# Minibinder edits against a cyanobacterial chromosome segregation ATPase

The target was a chromosome segregation ATPase from Cyanophyceae, possibly a single domain of it.

Target sequence: MLYLAQVRKNDFLDQQQLRLLARQEAENFWVIIPEEAFILLGKGNTMSEKLLVLVELSPTGDIERLEDATIWVLEMVQNYLTIGITPEFLQQEAERAEHWRQSLTLQNQDLARRSLELEARREQIQALEETLKRDKNAYYKDEA

Starting binder sequence: SNRRRRAMEAIEELAERLQEASQRLLEMLRSGGKYSEEEILDVIAEIVLLLIEINNEIGKLMQ

A model of the two together, with the target as the first chain:
Amino acid sequence: MLYLAQVRKNDFLDQQQLRLLARQEAENFWVIIPEEAFILLGKGNTMSEKLLVLVELSPTGDIERLEDATIWVLEMVQNYLTIGITPEFLQQEAERAEHWRQSLTLQNQDLARRSLELEARREQIQALEETLKRDKNAYYKDEA
Amino acid sequence: SNRRRRAMEAIEELAERLQEASQRLLEMLRSGGKYSEEEILDVIAEIVLLLIEINNEIGKLMQ
């Protein structure tokens, strides 16, 4: 299982540890780890404090691979910047999506209202047709 | 629906936080070395996590 983690100093043990920040669930899908989860690295490690790393854990929790995440981070940021996803763009997209959702809701309400009006008219026509059939039958019956 | 409205509100909040973090990073970089590598890496980590959260929230809206 692949994780994004950050190197942190454990003041009590005088050792470095990894704070697990996110877990990969699929090739392009990561899930944030909301609780503080740590993996001790032991006293022999000398990575820079706060360094971002990619760590692969075995099912038993052993470190199988540990890599500097600098290139991965730069690629992620560059992908967002290349697409033009800025804070302003994201806010505009959120506002646009909300506006479209509201527009669709109004269209659905209008369609529902028109459907009720058409059903009411259909019922009125059916009632008139039945009345005319009864009046026609009564007329012929009296002539006979 | 309330679920879709909540996702929209979350994206707006995350976008504000991303703007603030991005601006803070720019100010730190423009300071000419006033901030340590550790302080800069913390802000970068915040930005990365915000981008992950935003991508997840956008995915919910597109379903």

All structures and outcomes below were computed, and none was measured in an experiment.

## Candidate 1

The binder edits Glu16→Asn, Glu38→Gln, Leu41→Phe and Ala45→Met made predicted binding much weaker than that of the starting design, which remained the parent. Binder Glu38 and Leu41 had rested against target Lys50, and Ala45 against target Leu52. Two larger side chains a helical turn apart may have crowded this patch, but the candidate could not be placed reliably.

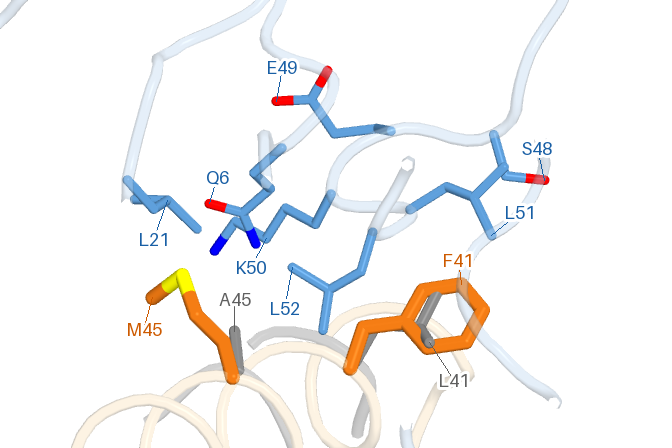
Leu41→Phe and Ala45→Met near target Gln6, Lys50 and Leu52, with old side chains gray, new ones orange and target residues blue. Each close-up shows one of several predicted models, with close polar atoms joined by dashes; the discussion ignores those that don't recur across predictions.

## Candidate 2

With Ile44→Leu and Leu51→Ile, the binder was predicted to bind better and became the parent. On the binder's second helix, Leu44 met target Val73 and Leu74, where isoleucine had made only glancing contact. Ile51 kept target Tyr80 and added Met76 and Val77. Both edits changed shape while preserving size and hydrophobicity, suggesting a closer fit to this nonpolar target helix.

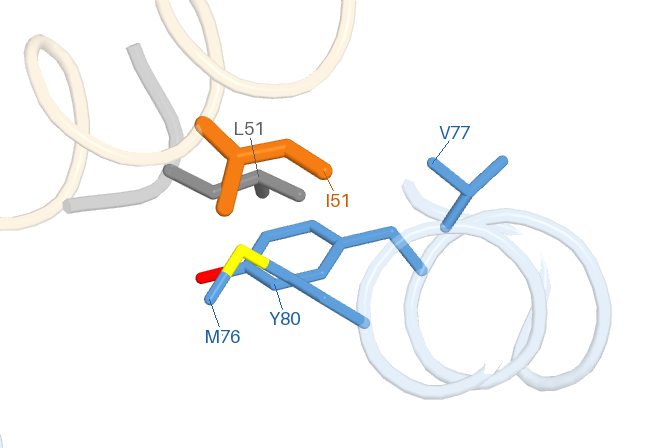
Leu51→Ile beside target Met76, Val77 and Tyr80.

## Candidate 3

Arg4→Lys, Ile51→His and Ile52→Leu were expected to reduce affinity sharply and were dropped. Binder His51 lost target Val77 and Tyr80 and only grazed Met76, whereas binder Leu52 retained target Trp30 and Ile32. Position 4 made no lasting contact either way. A polar ring on a hydrophobic surface seemed the likeliest cause.

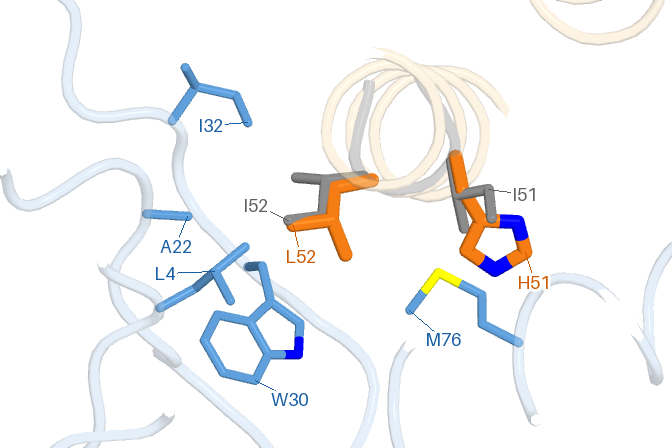
Ile52→Leu and Ile51→His near target Trp30, Ile32 and Met76, with the old binder superposed on the new pose.

## Candidate 4

Arg6→Ala, Glu12→Ala, Leu49→Glu and Asn56→Ile were computed to be highly unfavorable, and the parent was kept. No dependable complex emerged. Binder Leu49 had lain against target Leu21 and Ile32, a poor setting for a carboxylate, and isoleucine could not reproduce the hydrogen bond from binder Asn56 to the target's Trp30 backbone.

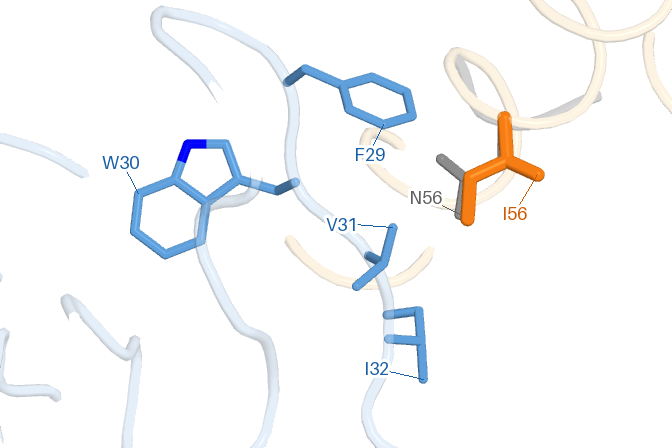
Asn56→Ile beside target Phe29, Trp30, Val31 and Ile32.

## Candidate 5

The candidate carrying Leu49→Arg, Ile52→Phe and Ile54→Met was predicted to bind far worse and was discarded. Binder Phe52 reached target Ala22 and Met76, and Met54 reached target Ile85, but Arg49 lost target Leu21. The binder also moved, giving up target Leu52, Val77 and the Trp30 hydrogen bond. Added charge and bulk may have displaced the helix.

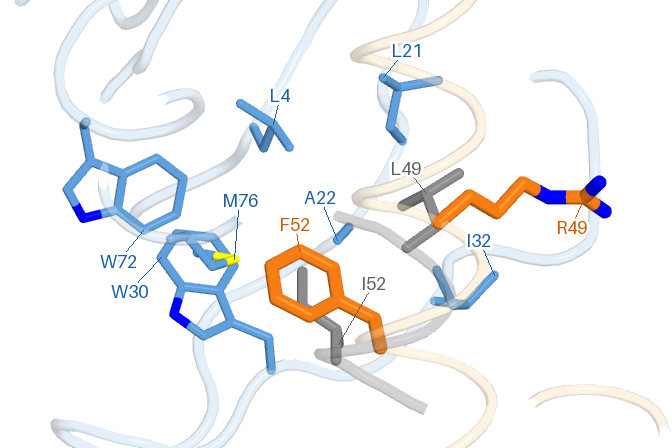
Ile52→Phe and Leu49→Arg near target Leu21, Ala22, Trp30, Ile32 and Met76.

## Candidate 6

Leu18→Ile, Glu38→His, Glu53→Val and Met62→Leu left predicted binding essentially unchanged, so the parent stood. Binder Ile18 still touched target Tyr80, His38 target Glu49 and Lys50, and Val53 target Ile32, while position 62 stayed peripheral. The glutamate charges at binder positions 38 and 53 appeared dispensable.

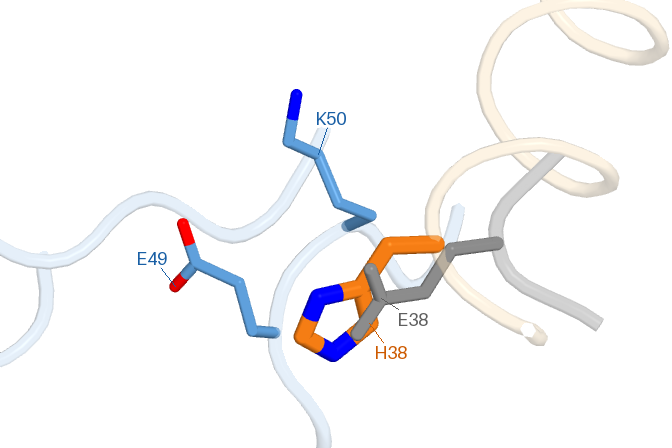
Glu38→His beside target Glu49 and Lys50.

## Candidate 7

Together, Arg4→Thr, Glu38→Ala, Val48→Ala and Ile58→Arg were computed to be neutral and were not adopted. Binder Ala48 kept target Val73 but lost Leu4 and Trp72, and Ala38 kept only target Lys50. Positions 4 and 58 had no persistent partner. The thinner packing was either tolerated or offset by another edit.

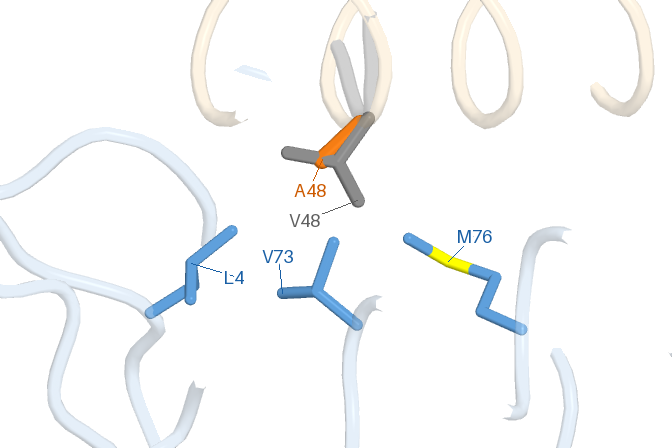
Val48→Ala near target Leu4, Val73 and Met76, with the old binder superposed on the new pose.

## Candidate 8

Predicted binding was much weaker after Ile47→Tyr, Leu49→Ile, Asn55→Phe and Gln63→Glu, and none was retained. Binder positions 47 and 49 kept their partners, but Phe55 replaced a hydrogen bond to target Tyr80 with nonpolar contact, and Ile51 lost target Val77. The new rings, each a turn from binder Ile51, may have disturbed its seating.

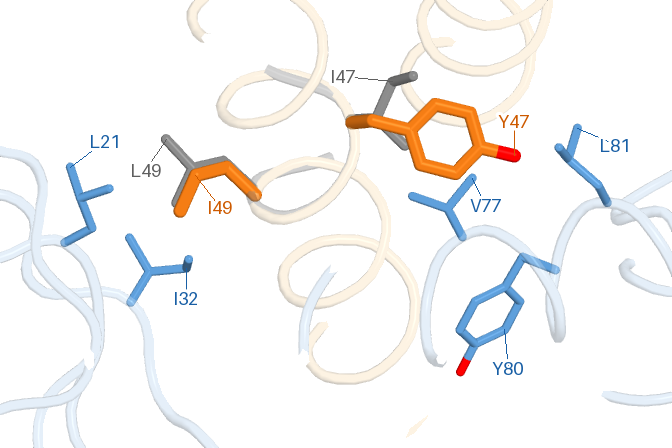
Leu49→Ile and Ile47→Tyr near target Leu21, Ile32, Val77 and Tyr80.

## Candidate 9

Asp42→Ser, Leu49→Gln and Ile51→Gln were expected to reduce affinity greatly and were set aside. The binder's placement became uncertain. Binder Asp42 had formed a salt bridge with target Lys50 and a hydrogen bond with target Gln6. Serine removed that charge, while the glutamines put polar amides at two hydrophobic contacts, so any of the edits could have contributed.

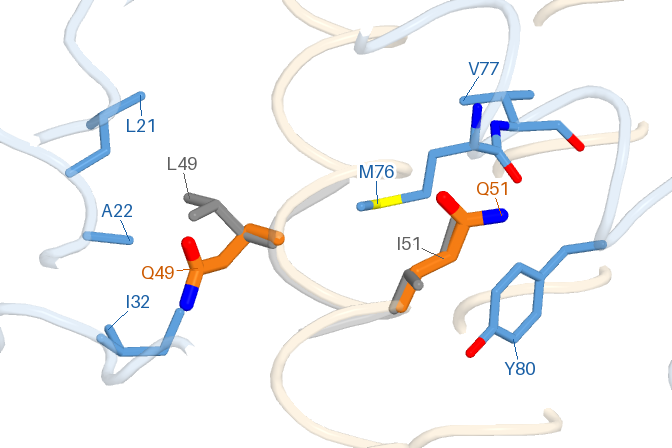
Ile51→Gln and Leu49→Gln near target Leu21, Ile32, Met76 and Tyr80, with the candidate superposed on the parent's pose.

## Candidate 10

With Glu12→Gln, Ala45→Val, Glu53→Ile and Gln63→Tyr, the binder was predicted to bind far worse, and the parent was kept. Binder Val45 and Ile53 still met target Leu52 and Ile32, respectively. However, the binder shifted, breaking the Asp42 hydrogen bond to target Gln6 and losing target Leu4 and Leu21. Branching close to the backbone at position 45 may have fitted poorly.

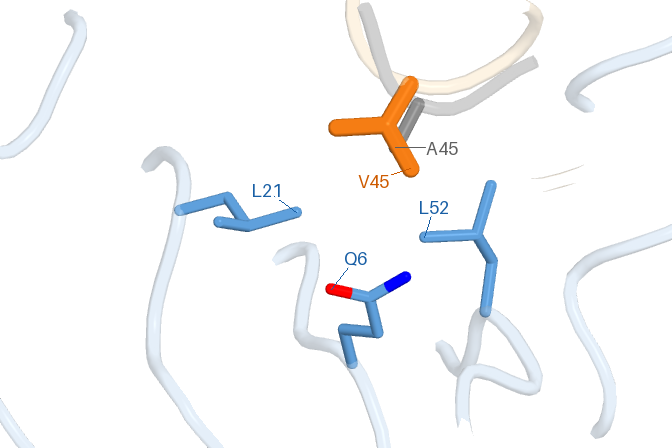
Ala45→Val beside target Gln6, Leu21 and Leu52.

## Candidate 11

Ala15→Met, Glu38→Ala, Ala45→Met and Ile58→Arg were expected to enhance affinity, giving a new parent. Binder Met45 extended beyond target Leu52 to Gln6 and Leu21, plausibly filling space that alanine had left. Binder Arg58 met target Leu90 and formed a salt bridge with Glu93, while Met15 made only light contacts.

No edit could be credited alone. Ala38 and Arg58 had appeared in neutral candidate 7, without that salt bridge, and Met45 in unfavorable candidate 1, so context evidently mattered.

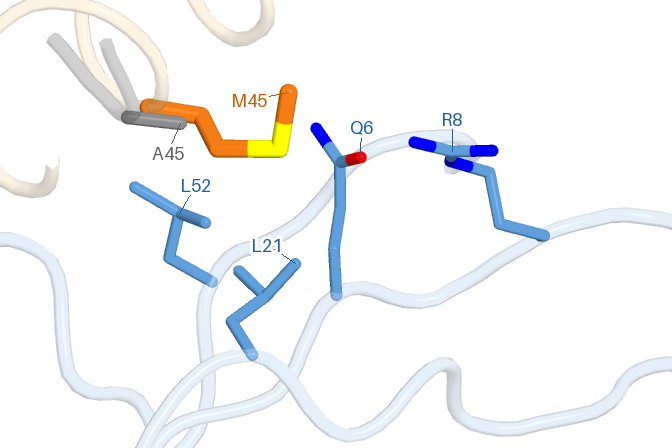
Ala45→Met near target Gln6, Arg8, Leu21 and Leu52.

## Candidate 12

Ile11→Gln, Leu44→Met and Met45→Leu were computed to be strongly unfavorable and were dropped. Binder Gln11 lost target Leu90, and Met44 exchanged target Leu52 and Leu74 for Thr70. Binder Leu45 no longer reached target Gln6, and the Asp42 hydrogen bond to that residue also disappeared. Unbranched methionine may have suited position 45 better.

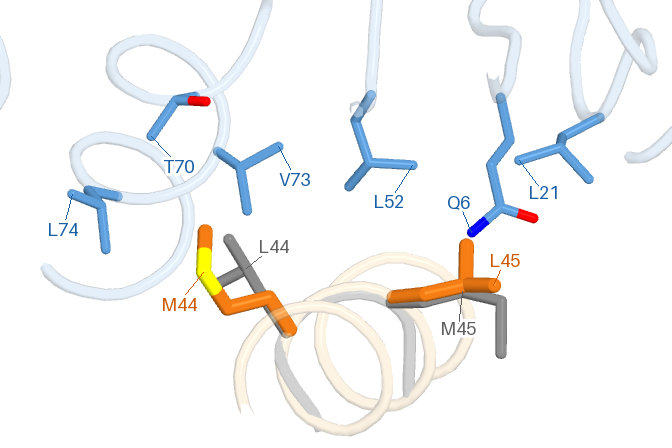
Leu44→Met and Met45→Leu near target Gln6, Leu21, Leu52 and Val73, with the old binder superposed on the new pose.

## Candidate 13

Arg4→Ile, Leu41→Val, Ile54→Glu and Asn56→Asp gave much weaker predicted binding, leaving the parent in place. Binder Glu54 gained a hydrogen bond to target Tyr80, but Val41 moved from target Lys50 to Leu52, and Asp42 lost its bond to target Gln6. Binder Asp56 lost touch with the target strand around Trp30, perhaps because it could not donate a hydrogen bond to the backbone.

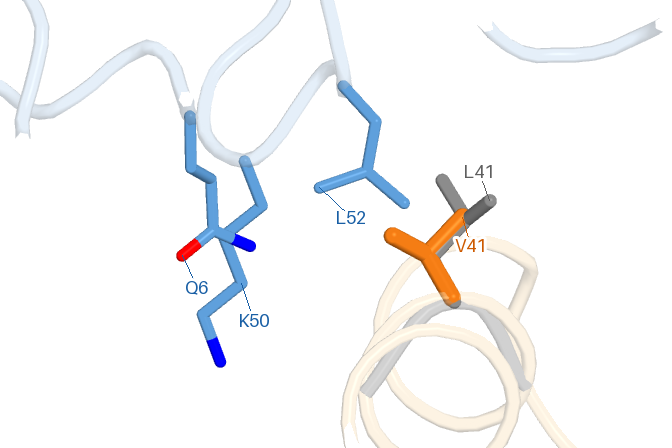
Leu41→Val near target Gln6, Lys50 and Leu52, with the old binder superposed on the new pose.

## Candidate 14

The pair Asp42→Tyr and Ile51→Ala was predicted to bind far worse and was not carried forward. No reliable binding mode was found. Tyrosine removed the binder's charge partner for target Lys50, and alanine was probably too small to span target Met76, Val77 and Tyr80. The two effects could not be separated.

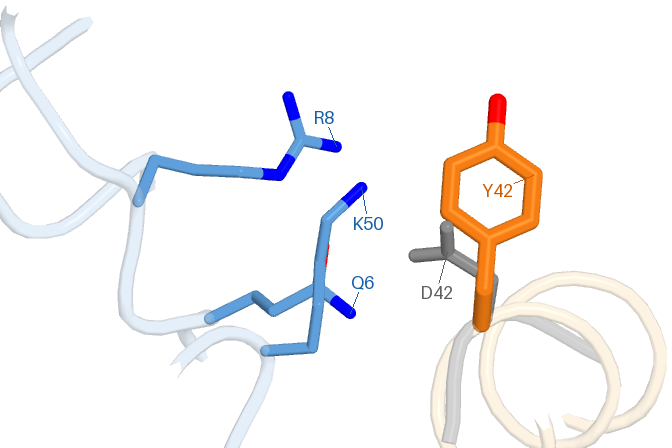
Asp42→Tyr near target Gln6, Arg8 and Lys50, with the candidate superposed on the parent's pose.

## Candidate 15

Glu12→Asp, Leu18→Phe, Leu41→Asp and Leu49→Ala were expected to reduce affinity severely and were discarded. The modelled complex was too uncertain to interpret. Binder Asp41 offered a charge near target Lys50 but gave up leucine's nonpolar surface, and Ala49 probably left a gap beside target Leu21 and Ile32.

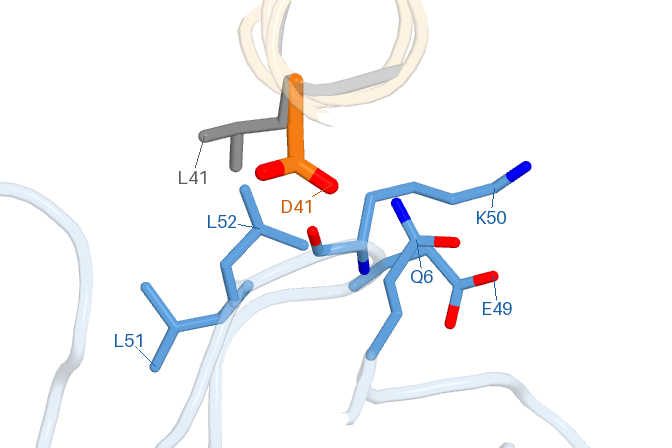
Leu41→Asp near target Gln6, Lys50 and Leu52, with the candidate superposed on the parent's pose.

## Candidate 16

Predicted binding was stronger with Arg4→Pro, Leu44→Val and Asn56→Gln, and this candidate became the parent. Binder Asn56 had by then only skimmed the target strand, whereas the longer Gln56 lay against target Val31 and hydrogen-bonded to the Ile32 backbone. This, with a new contact from binder Met15 to target Ile85, may have outweighed the looser packing of Val44. Binder Pro4 remained marginal.

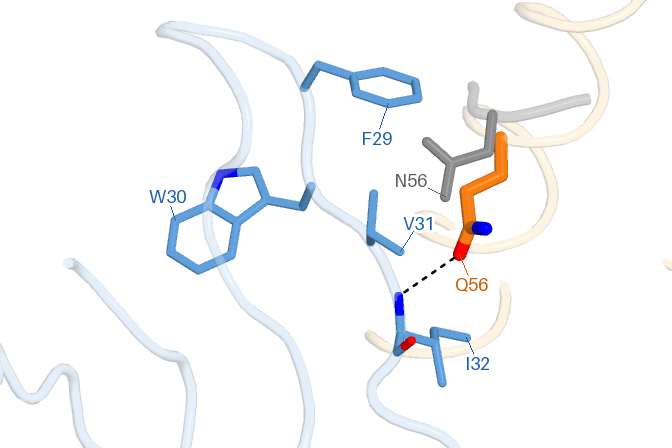
Asn56→Gln beside target Phe29, Trp30, Val31 and Ile32.

## Candidate 17

Ala7→Ile, Glu12→Tyr, Ser22→Leu and Gly59→Ala were computed to be favorable, and all passed into the new parent. On the binder's first helix, Tyr12 covered target Pro87 and Leu90, nonpolar surface that glutamate had left unused. Binder Ala59 added a methyl group against target Phe29. Ile7 and Leu22 made no lasting contact, though these edits and the removal of glycine could have affected the binder's own fold.

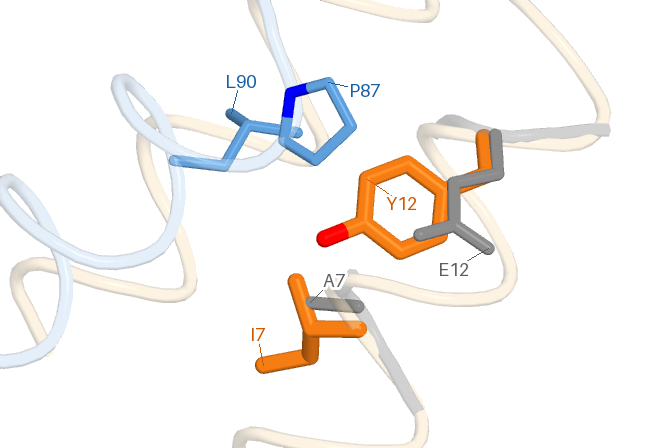
Glu12→Tyr and Ala7→Ile, shown with target Pro87 and Leu90.

## Candidate 18

Tyr12→His, Leu18→Ala, Glu37→Ile and Gln56→Met made no appreciable difference to predicted binding, so the parent was retained. Binder His12 lost target Pro87 and Leu90, and Ala18 only brushed target Tyr80. Binder Met56 traded the backbone hydrogen bond for broader packing along target Phe29, Val31 and Ile32, which may have compensated.

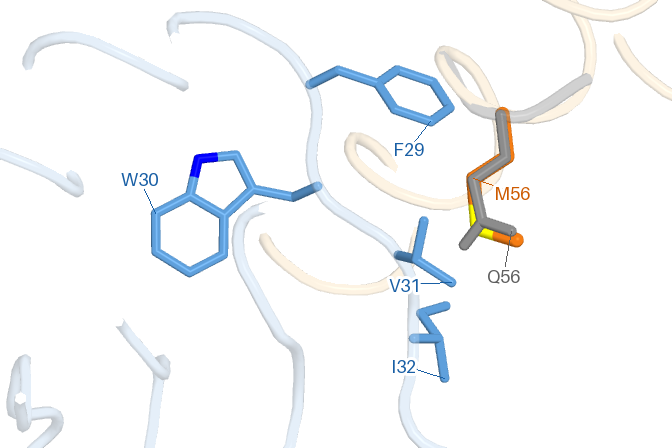
Gln56→Met beside target Phe29, Trp30, Val31 and Ile32.

## Candidate 19

With Glu53→Val and Asn55→Met, the binder was predicted to bind about as well as the parent, which was kept. Binder Val53 preserved the contact with target Ile32, and Met55 reached target Ile83, while Arg58 lost target Ile85. The gains and losses apparently balanced.

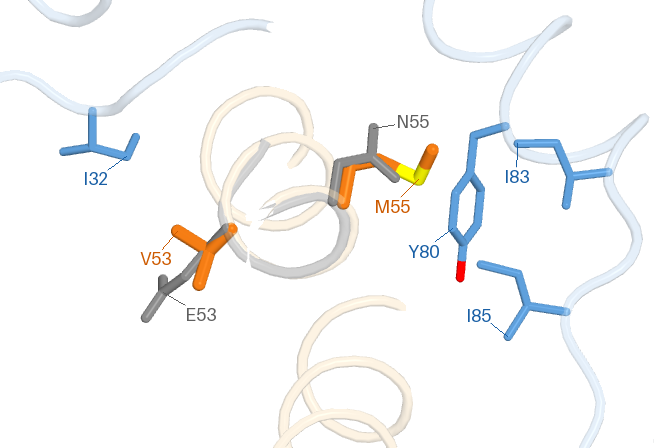
Asn55→Met and Glu53→Val near target Ile32, Tyr80, Ile83 and Ile85.

## The best design

Candidate 17 was the best overall, accumulating edits from candidates 2, 11, 16 and 17. Its interface was modelled with confidence, and it was predicted to bind far better than the starting design.

Final binder sequence: SNRPRRIMEAIYELMERLQEALQRLLEMLRSGGKYSEAEILDVVMEIVLLIIEINQERAKLMQ

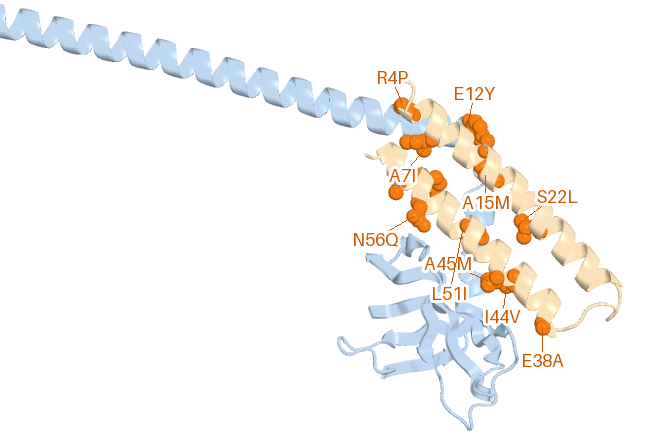
The final complex, with the target pale blue, the binder pale orange and side chains that differ from the start as orange spheres.

## What the predictions favored

Because edits always came in groups, these preferences were inferences. The predictions favored an aliphatic core on the binder's second helix: Ile51 against target Met76, Val77 and Tyr80, Leu49 against target Leu21, and Ile52 against target Trp30, Val31, Ile32 and Met76. Beside this core, they favored binder Asp42 paired with target Lys50 and Gln6, flanked by Leu41 and a long, flexible Met45.

Further along, they favored binder Arg58 near target Glu93, Ala59 against target Phe29, and a long, uncharged side chain at position 56, either glutamine or methionine. Nonpolar surface on the first helix, including binder Ile11, Tyr12 and Met15, suited target Ile85, Pro87 and Leu90, although Tyr12 appeared replaceable. Binder positions 38 and 53 tolerated some variation.

Every candidate that replaced binder Leu41, Asp42, Leu49, Ile51 or Ile52 was predicted to bind far worse. The predictions therefore argued against polar, charged or undersized residues in that core, against removing the charge at position 42, and against bulky additions that gained contacts while unseating existing ones.